# Mutating a minibinder against a DjlA N-terminal domain

The binder covers a two-part surface on the co-chaperone DjlA N-terminal domain-containing protein from Alphaproteobacteria. One part is a greasy N-terminal helix rich in leucine, and the other is a neighbouring helical patch dense with aspartate and glutamate. All structures and binding outcomes here are predicted, not measured.

Target: MLGTLKSFLLGATTESEAPGPDDLQIAVVALLIRAATSDANFGDEERAAIRRISADSFGLPPEEVTELIAAAEGEEAETLDLHRWTQAIKASYSEEDRVGLIEKMWEVVYADGVLDDYEANLLRRVAGLIYVPDRTCGQARQRVMARLGIAPKQ

Starting 93-residue binder: SERMRRQIEAYIEFFRVLDRLFTGGAFERWLRVRMKGSRAALLYRLARLFRRFQRWMKEEGYTLDELVELVREYGTKEDAETVRRLYEKLARL

Computed backbone of the complex, before any changes:
Amino acid sequence: MLGTLKSFLLGATTESEAPGPDDLQIAVVALLIRAATSDANFGDEERAAIRRISADSFGLPPEEVTELIAAAEGEEAETLDLHRWTQAIKASYSEEDRVGLIEKMWEVVYADGVLDDYEANLLRRVAGLIYVPDRTCGQARQRVMARLGIAPKQ
Amino acid sequence: SERMRRQIEAYIEFFRVLDRLFTGGAFERWLRVRMKGSRAALLYRLARLFRRFQRWMKEEGYTLDELVELVREYGTKEDAETVRRLYEKLARL
């Protein structure tokens, strides 16, 4: 027991000297929650989308997804500024991963089939902060609408 | 937030006993990095570390009684009582 205990503890506490996947995970999920809660609450469909995206993006078991979402809800409630989250994204995500995140954010806000102008403006602002061009952000929106069977406005 | 603080303290106390006895500061270094984030982020990381510890014990077939006896052997009776109490508390979270 002693030798295996030492090996486990050293391995588990040495892996993440840099800002680890957990910092990124919380920043990503906090952004998804902010996008879903433009008017201070979010519905069951947005919540289900955030659960699915979190599980798929990070390969986490359901119990860990539940705890990640709870932690990110607390983070979102305590933080007024997007800067902390967008810095974590820029530090860890490639350009391709950032575009993928914007696409996931569009998926969350379209989860109930209704998008308001406030949510659309928030997504464009987040895209700018993580250096995703407006054109690329718009293309990601169109891909999400097509996948969900949502007709373009104009 | 007071509940969150108490949970964080419980996780930290549990791992500090094990670190002091067995790993000589590895957890303290791990903790120092994670203290830079929010309390919610810290609680998530501590809870995840504890669940990884629980999974490891289960996979190896170790019991809490065996862990407590090991802590008593290398530490004090008080260390062993602390580890048992905090493990049982945290396992219910």

Each mutant is built on, and compared with, the best design so far, called the template. Mutations are always in the binder.

## 1. Arg52→His + Trp56→Met

In helix 3, Arg52 forms a salt bridge with target Glu15, and Trp56 lies against target Thr4, Leu5 and Phe8. Predicted affinity is much lower, with no reliable binding pose, so the template stays. Losing a charge and a broad aromatic face could each hurt, and this mutant cannot separate them.

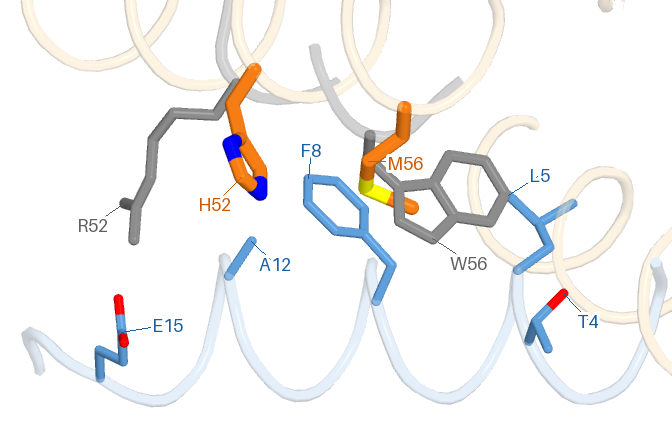
Arg52→His + Trp56→Met laid onto the earlier pose, with old side chains gray, new ones orange and target Thr4, Leu5, Phe8, Ala12 and Glu15 blue. Here and below, any dashes link polar atoms that lie close in one sampled model; the description keeps to bonds found in a majority of the models.

## 2. Phe22→Gln + Leu49→Val

Phe22 in helix 1 rests on target Leu2 and Leu5, while Leu49 in helix 3 meets target Ala12. The pair is dropped because predicted affinity is far lower and the docking is uncertain. Glutamine plausibly suits the leucines poorly, though the shorter valine may share the blame.

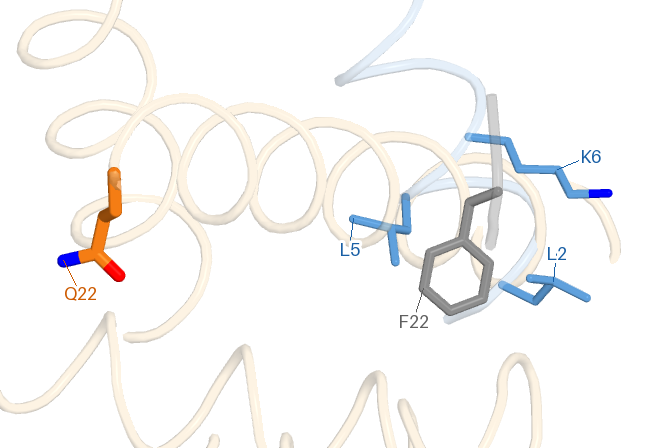
Phe22→Gln laid onto the earlier pose, beside target Leu2, Leu5 and Lys6.

## 3. Phe22→Leu + Arg34→Glu

Here the ring on target Leu2 and Leu5 becomes aliphatic, and helix 2 loses the arginine that hydrogen bonds to the backbone of target Ser16. Predicted affinity is again much lower, no convincing pose emerges, and neither mutation is kept. Leucine may cover too little surface, or glutamate may be repelled by the acidic target.

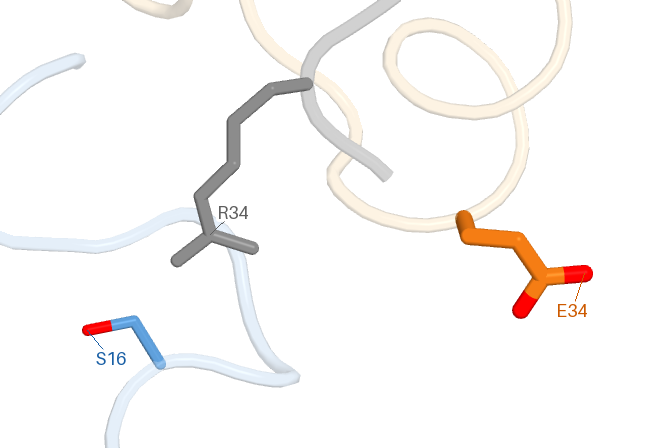
Arg34→Glu laid onto the earlier pose, near target Ser16.

## 4. Thr23→Gly

Thr23, in helix 1, sits against target Leu9 and Leu10. Predicted affinity is higher, and this mutant becomes the template.

Glycine only grazes those leucines. Elsewhere, Arg52 trades target Glu15 for Asp22, Arg51 shifts its packing from target Glu67 to Glu64, and Phe53 leaves target Leu9. Removing a hydroxyl from a greasy patch may help, but the contacts give no clear explanation.

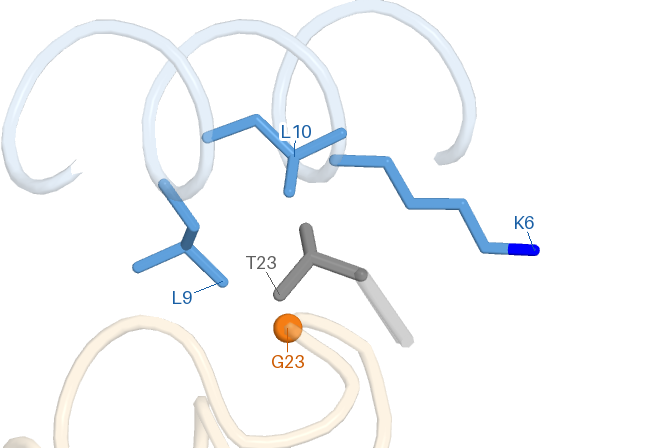
Thr23→Gly with target Lys6, Leu9 and Leu10.

## 5. Arg3→Glu + Ala26→Leu + Arg48→Gln

Arg3 has no lasting target contact, and Ala26 in helix 2 just brushes target Leu9, Leu10 and Thr13. Arg48 in helix 3 forms salt bridges with target Asp22 and Glu64. Together the mutations give higher predicted affinity, and all are carried forward.

Leu26 nestles against target Leu10 and Thr13. Gln48 still lies on target Asp22 and hydrogen bonds to Glu64, while Glu3 stays out of the interface. Added hydrophobic contact is a plausible cause, but no single mutation can be credited.

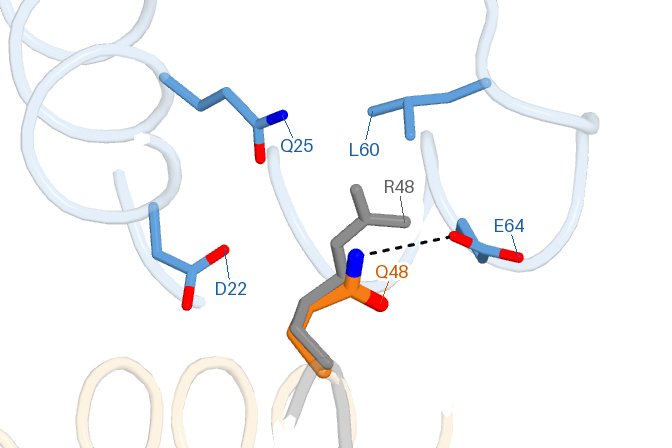
Arg48→Gln with target Asp22, Gln25, Leu60 and Glu64.

## 6. Arg51→His + Leu70→Phe

Arg51 in helix 3 pairs with target Glu64 and Glu67, and Leu70 in helix 4 touches target Met1 and Leu2. With predicted affinity far lower and no trustworthy pose, the template stands. The shorter, mostly neutral histidine probably cannot replace those salt bridges, and phenylalanine may crowd the target's N-terminus.

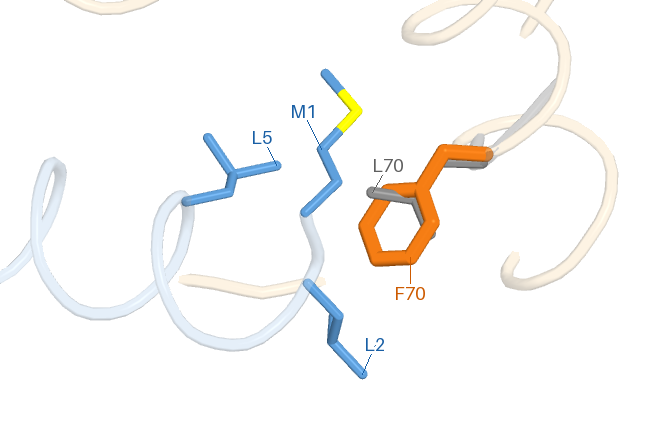
Leu70→Phe laid onto the earlier pose, near target Met1, Leu2 and Leu5.

## 7. Gly23→Ile

The template's Gly23 makes only glancing contact with target Leu9. Isoleucine gives higher predicted affinity and joins the template.

Ile23 presses on target Leu9 and Leu10, and the binder's Leu18 now reaches Leu9 too. Isoleucine is branched like the original threonine but has no hydroxyl, so it likely restores packing without placing a polar group among the leucines.

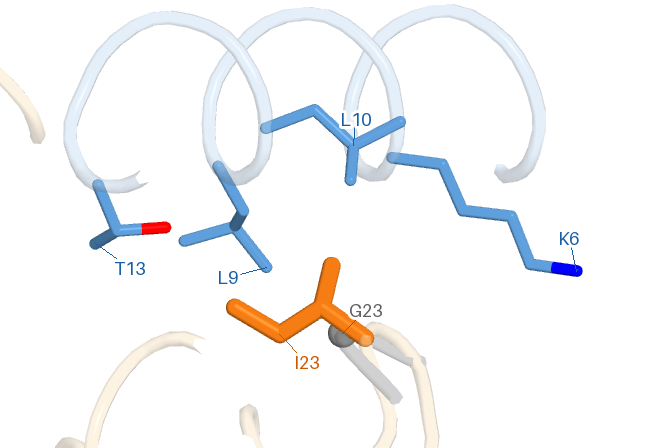
Gly23→Ile with target Lys6, Leu9, Leu10 and Thr13.

## 8. Trp56→Gln

This time the tryptophan covering target Thr4, Leu5 and Phe8 is mutated alone. The result is much lower predicted affinity, so Trp56 stays.

Gln56 holds on to target Phe8 only, and the hydrogen bond from Tyr62 to target Thr4 disappears. New contacts, such as Phe15 on target Leu9, do not compensate. The broad indole seems necessary to cover this face of the helix, which also fits the methionine result in mutant 1.

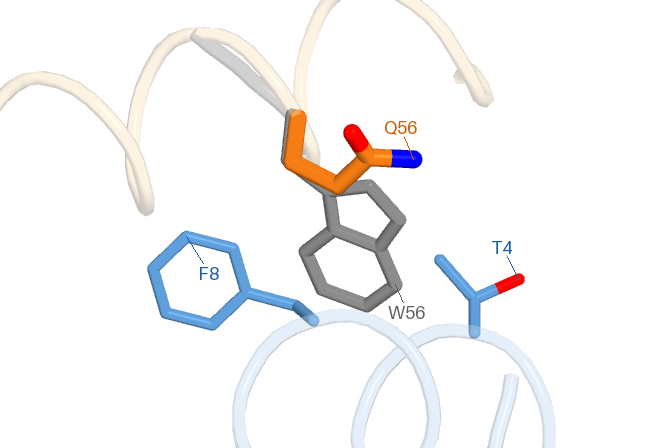
Trp56→Gln with target Thr4 and Phe8, the old binder laid onto the new pose.

## 9. Ala41→Leu + Tyr44→Ser + Arg52→Ser

All three sit in helix 3. Ala41 touches target Ala71 and Glu75, and Arg52 leans on target Phe8. Tyr44 contacts target Asp22, Ile26, Glu67, Leu68 and Ala71 and hydrogen bonds to Gln25. Predicted affinity is far lower, and the set is discarded.

The binder shifts, bringing Leu41 onto target Pro21, Asp22, Asp23 and Ile26. Ser52 still meets target Phe8, but Ser44 hardly reaches the surface, and Arg45 loses its salt bridge to target Asp23. Emptying the tyrosine's site is the likeliest cause, though it is not tested alone.

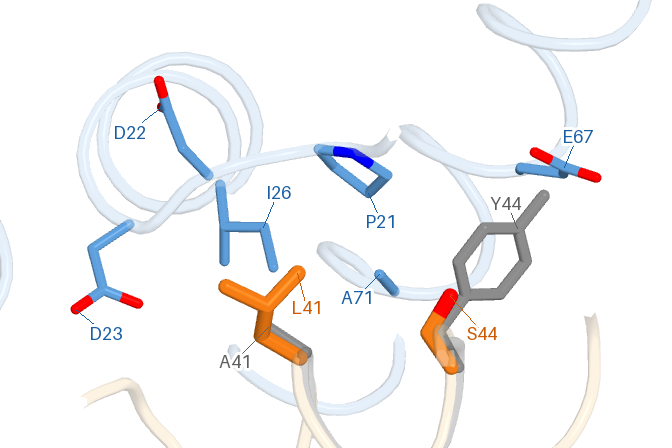
Tyr44→Ser and Ala41→Leu with target Pro21, Asp22, Asp23, Ile26, Glu67 and Ala71, the old binder laid onto the new pose.

## 10. Gly37→Asn

Gly37 lies in the loop before helix 3, skimming target Glu75 and Glu78. Predicted affinity is essentially unchanged, so glycine remains. Asn37 only brushes target Glu75 and Arg84, suggesting that this rim position contributes little. A salt bridge from Arg34 to target Glu15 appears without evident benefit.

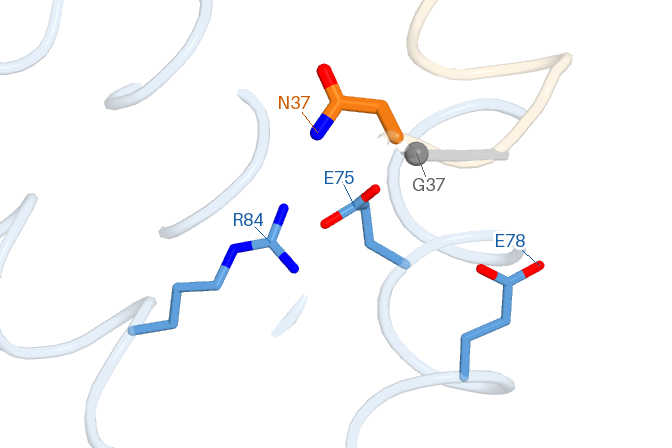
Gly37→Asn with target Glu75, Glu78 and Arg84.

## 11. Ile23→Trp + Gly37→His

Ile23 sits on target Leu9 and Leu10, and Gly37 is barely in reach of target Glu75 and Glu78. This combination has lower predicted affinity and is not adopted.

His37 hydrogen bonds to target Glu75. Trp23 leaves target Leu10, lies along Lys6, Phe8 and Leu9, and hydrogen bonds to the Leu5 backbone, while the binder's Leu18 loses target Leu9. The indole may be too bulky for the isoleucine's niche, although histidine could also contribute.

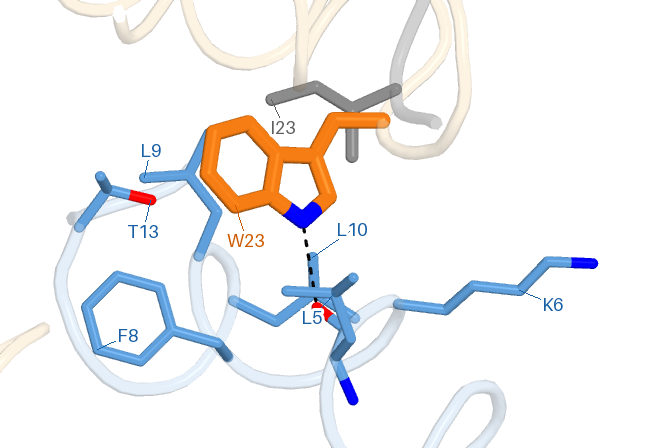
Ile23→Trp with target Leu5, Lys6, Phe8, Leu9, Leu10 and Thr13.

## 12. Phe27→Met

In the template, Phe27 of helix 2 makes only light contact with target Thr13. Methionine leaves predicted affinity about level and is not kept. Met27 settles onto Thr13, but the binder's Trp30 moves from there to target Ser16, so one contact may simply replace another.

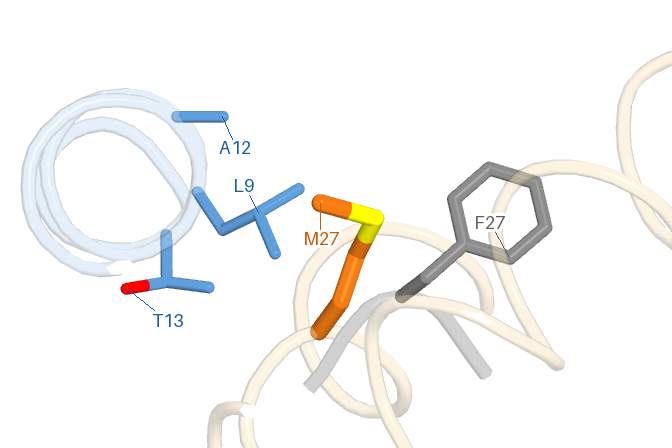
Phe27→Met with target Leu9, Ala12 and Thr13.

## 13. Ala47→Arg + Glu88→Arg

Ala47 in helix 3 scarcely reaches target Glu67, and Glu88 in helix 5 has no persistent target contact. Predicted affinity comes out higher, making this the new template.

Arg47 lies along target Glu67 and forms a salt bridge with it. Arg34 pairs with target Glu15, while Arg51 gives up its bridge to target Glu64. Arg47 is the more direct explanation, but Arg88, though outside the interface, also makes the binder more positive toward an acidic partner.

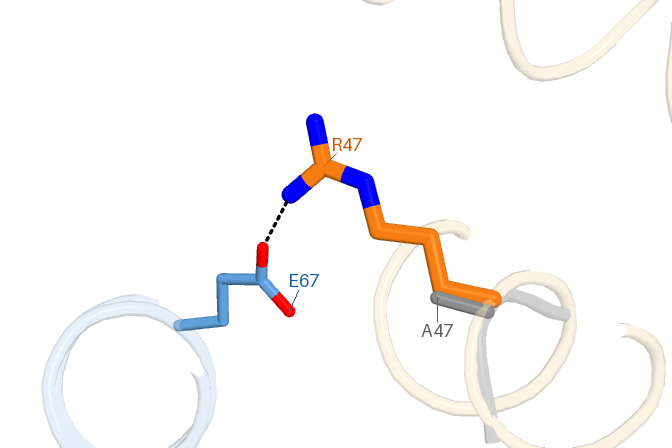
Ala47→Arg with target Glu67.

## 14. Tyr62→His

Tyr62, in the loop after helix 3, rests on target Met1 and hydrogen bonds to Thr4. Predicted affinity barely moves, and the template keeps tyrosine. His62 retains the Met1 contact without the hydrogen bond, which suggests that the bond is dispensable.

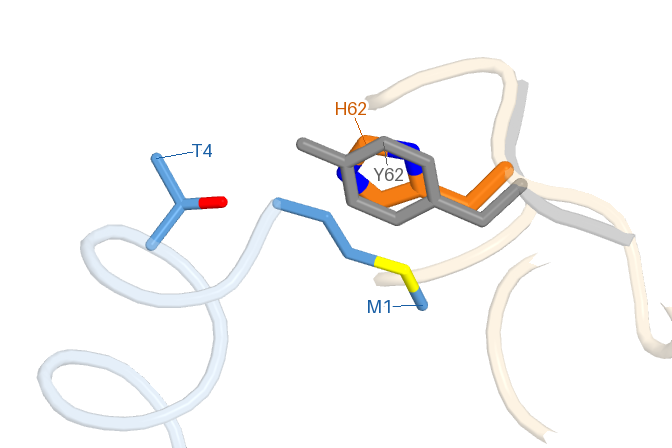
Tyr62→His with target Met1 and Thr4.

## 15. Tyr62→Trp

The same tyrosine, contacting target Met1 and Thr4, now becomes a fused double ring. Predicted affinity is lower, so Tyr62 remains.

Trp62 touches target Met1 but makes no hydrogen bond to Thr4, and the binder's Leu67 loses Met1. Since histidine also lacks that bond without a penalty, crowding by the larger ring is the likelier reason.

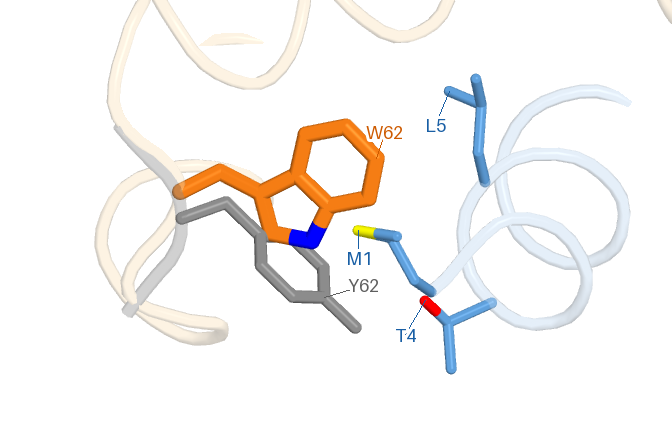
Tyr62→Trp with target Met1, Thr4 and Leu5.

## The resulting design

The best design is mutant 13, carrying Arg3→Glu + Thr23→Ile + Ala26→Leu + Ala47→Arg + Arg48→Gln + Glu88→Arg. Its predicted affinity is much higher than the starting binder's, and its interface is modelled with confidence.

Final binder: SEEMRRQIEAYIEFFRVLDRLFIGGLFERWLRVRMKGSRAALLYRLRQLFRRFQRWMKEEGYTLDELVELVREYGTKEDAETVRRLYRKLARL

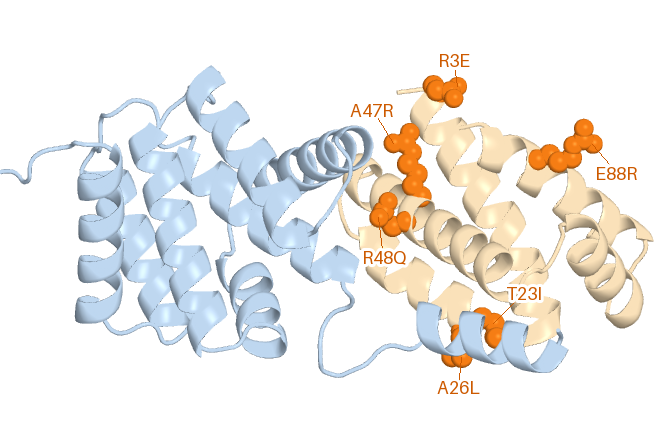
The whole final complex, with the target pale blue, the binder pale orange and side chains that differ from the start as orange spheres.

## What this target wants

Along the target's N-terminal helix, the predictions favor well-fitted hydrophobic side chains. The clearest cases are binder Trp56 over target Thr4, Leu5 and Phe8, and a medium-sized aliphatic residue at binder position 23 against target Leu9 and Leu10. Binder Phe22, Phe53, Leu67 and Leu70 complete that cover, and tyrosine or histidine at position 62 suits target Met1.

On the acidic patch, the predictions favor binder Tyr44 reaching target Ile26 and Leu68, surrounded by arginines: Arg34 and Arg45 toward target Asp23, Arg52 toward Asp22, and Arg47 and Arg51 toward Glu67. Neutral glutamine is accommodated at binder position 48, and positions 27 and 37 show some latitude.

The predictions argue against glutamine at binder position 56 and tryptophan at 62. With less certainty, because these mutations come in combinations, they also disfavor tryptophan at 23, shrinking Phe22 or Tyr44, and removing the positive charge at 34, 51 or 52.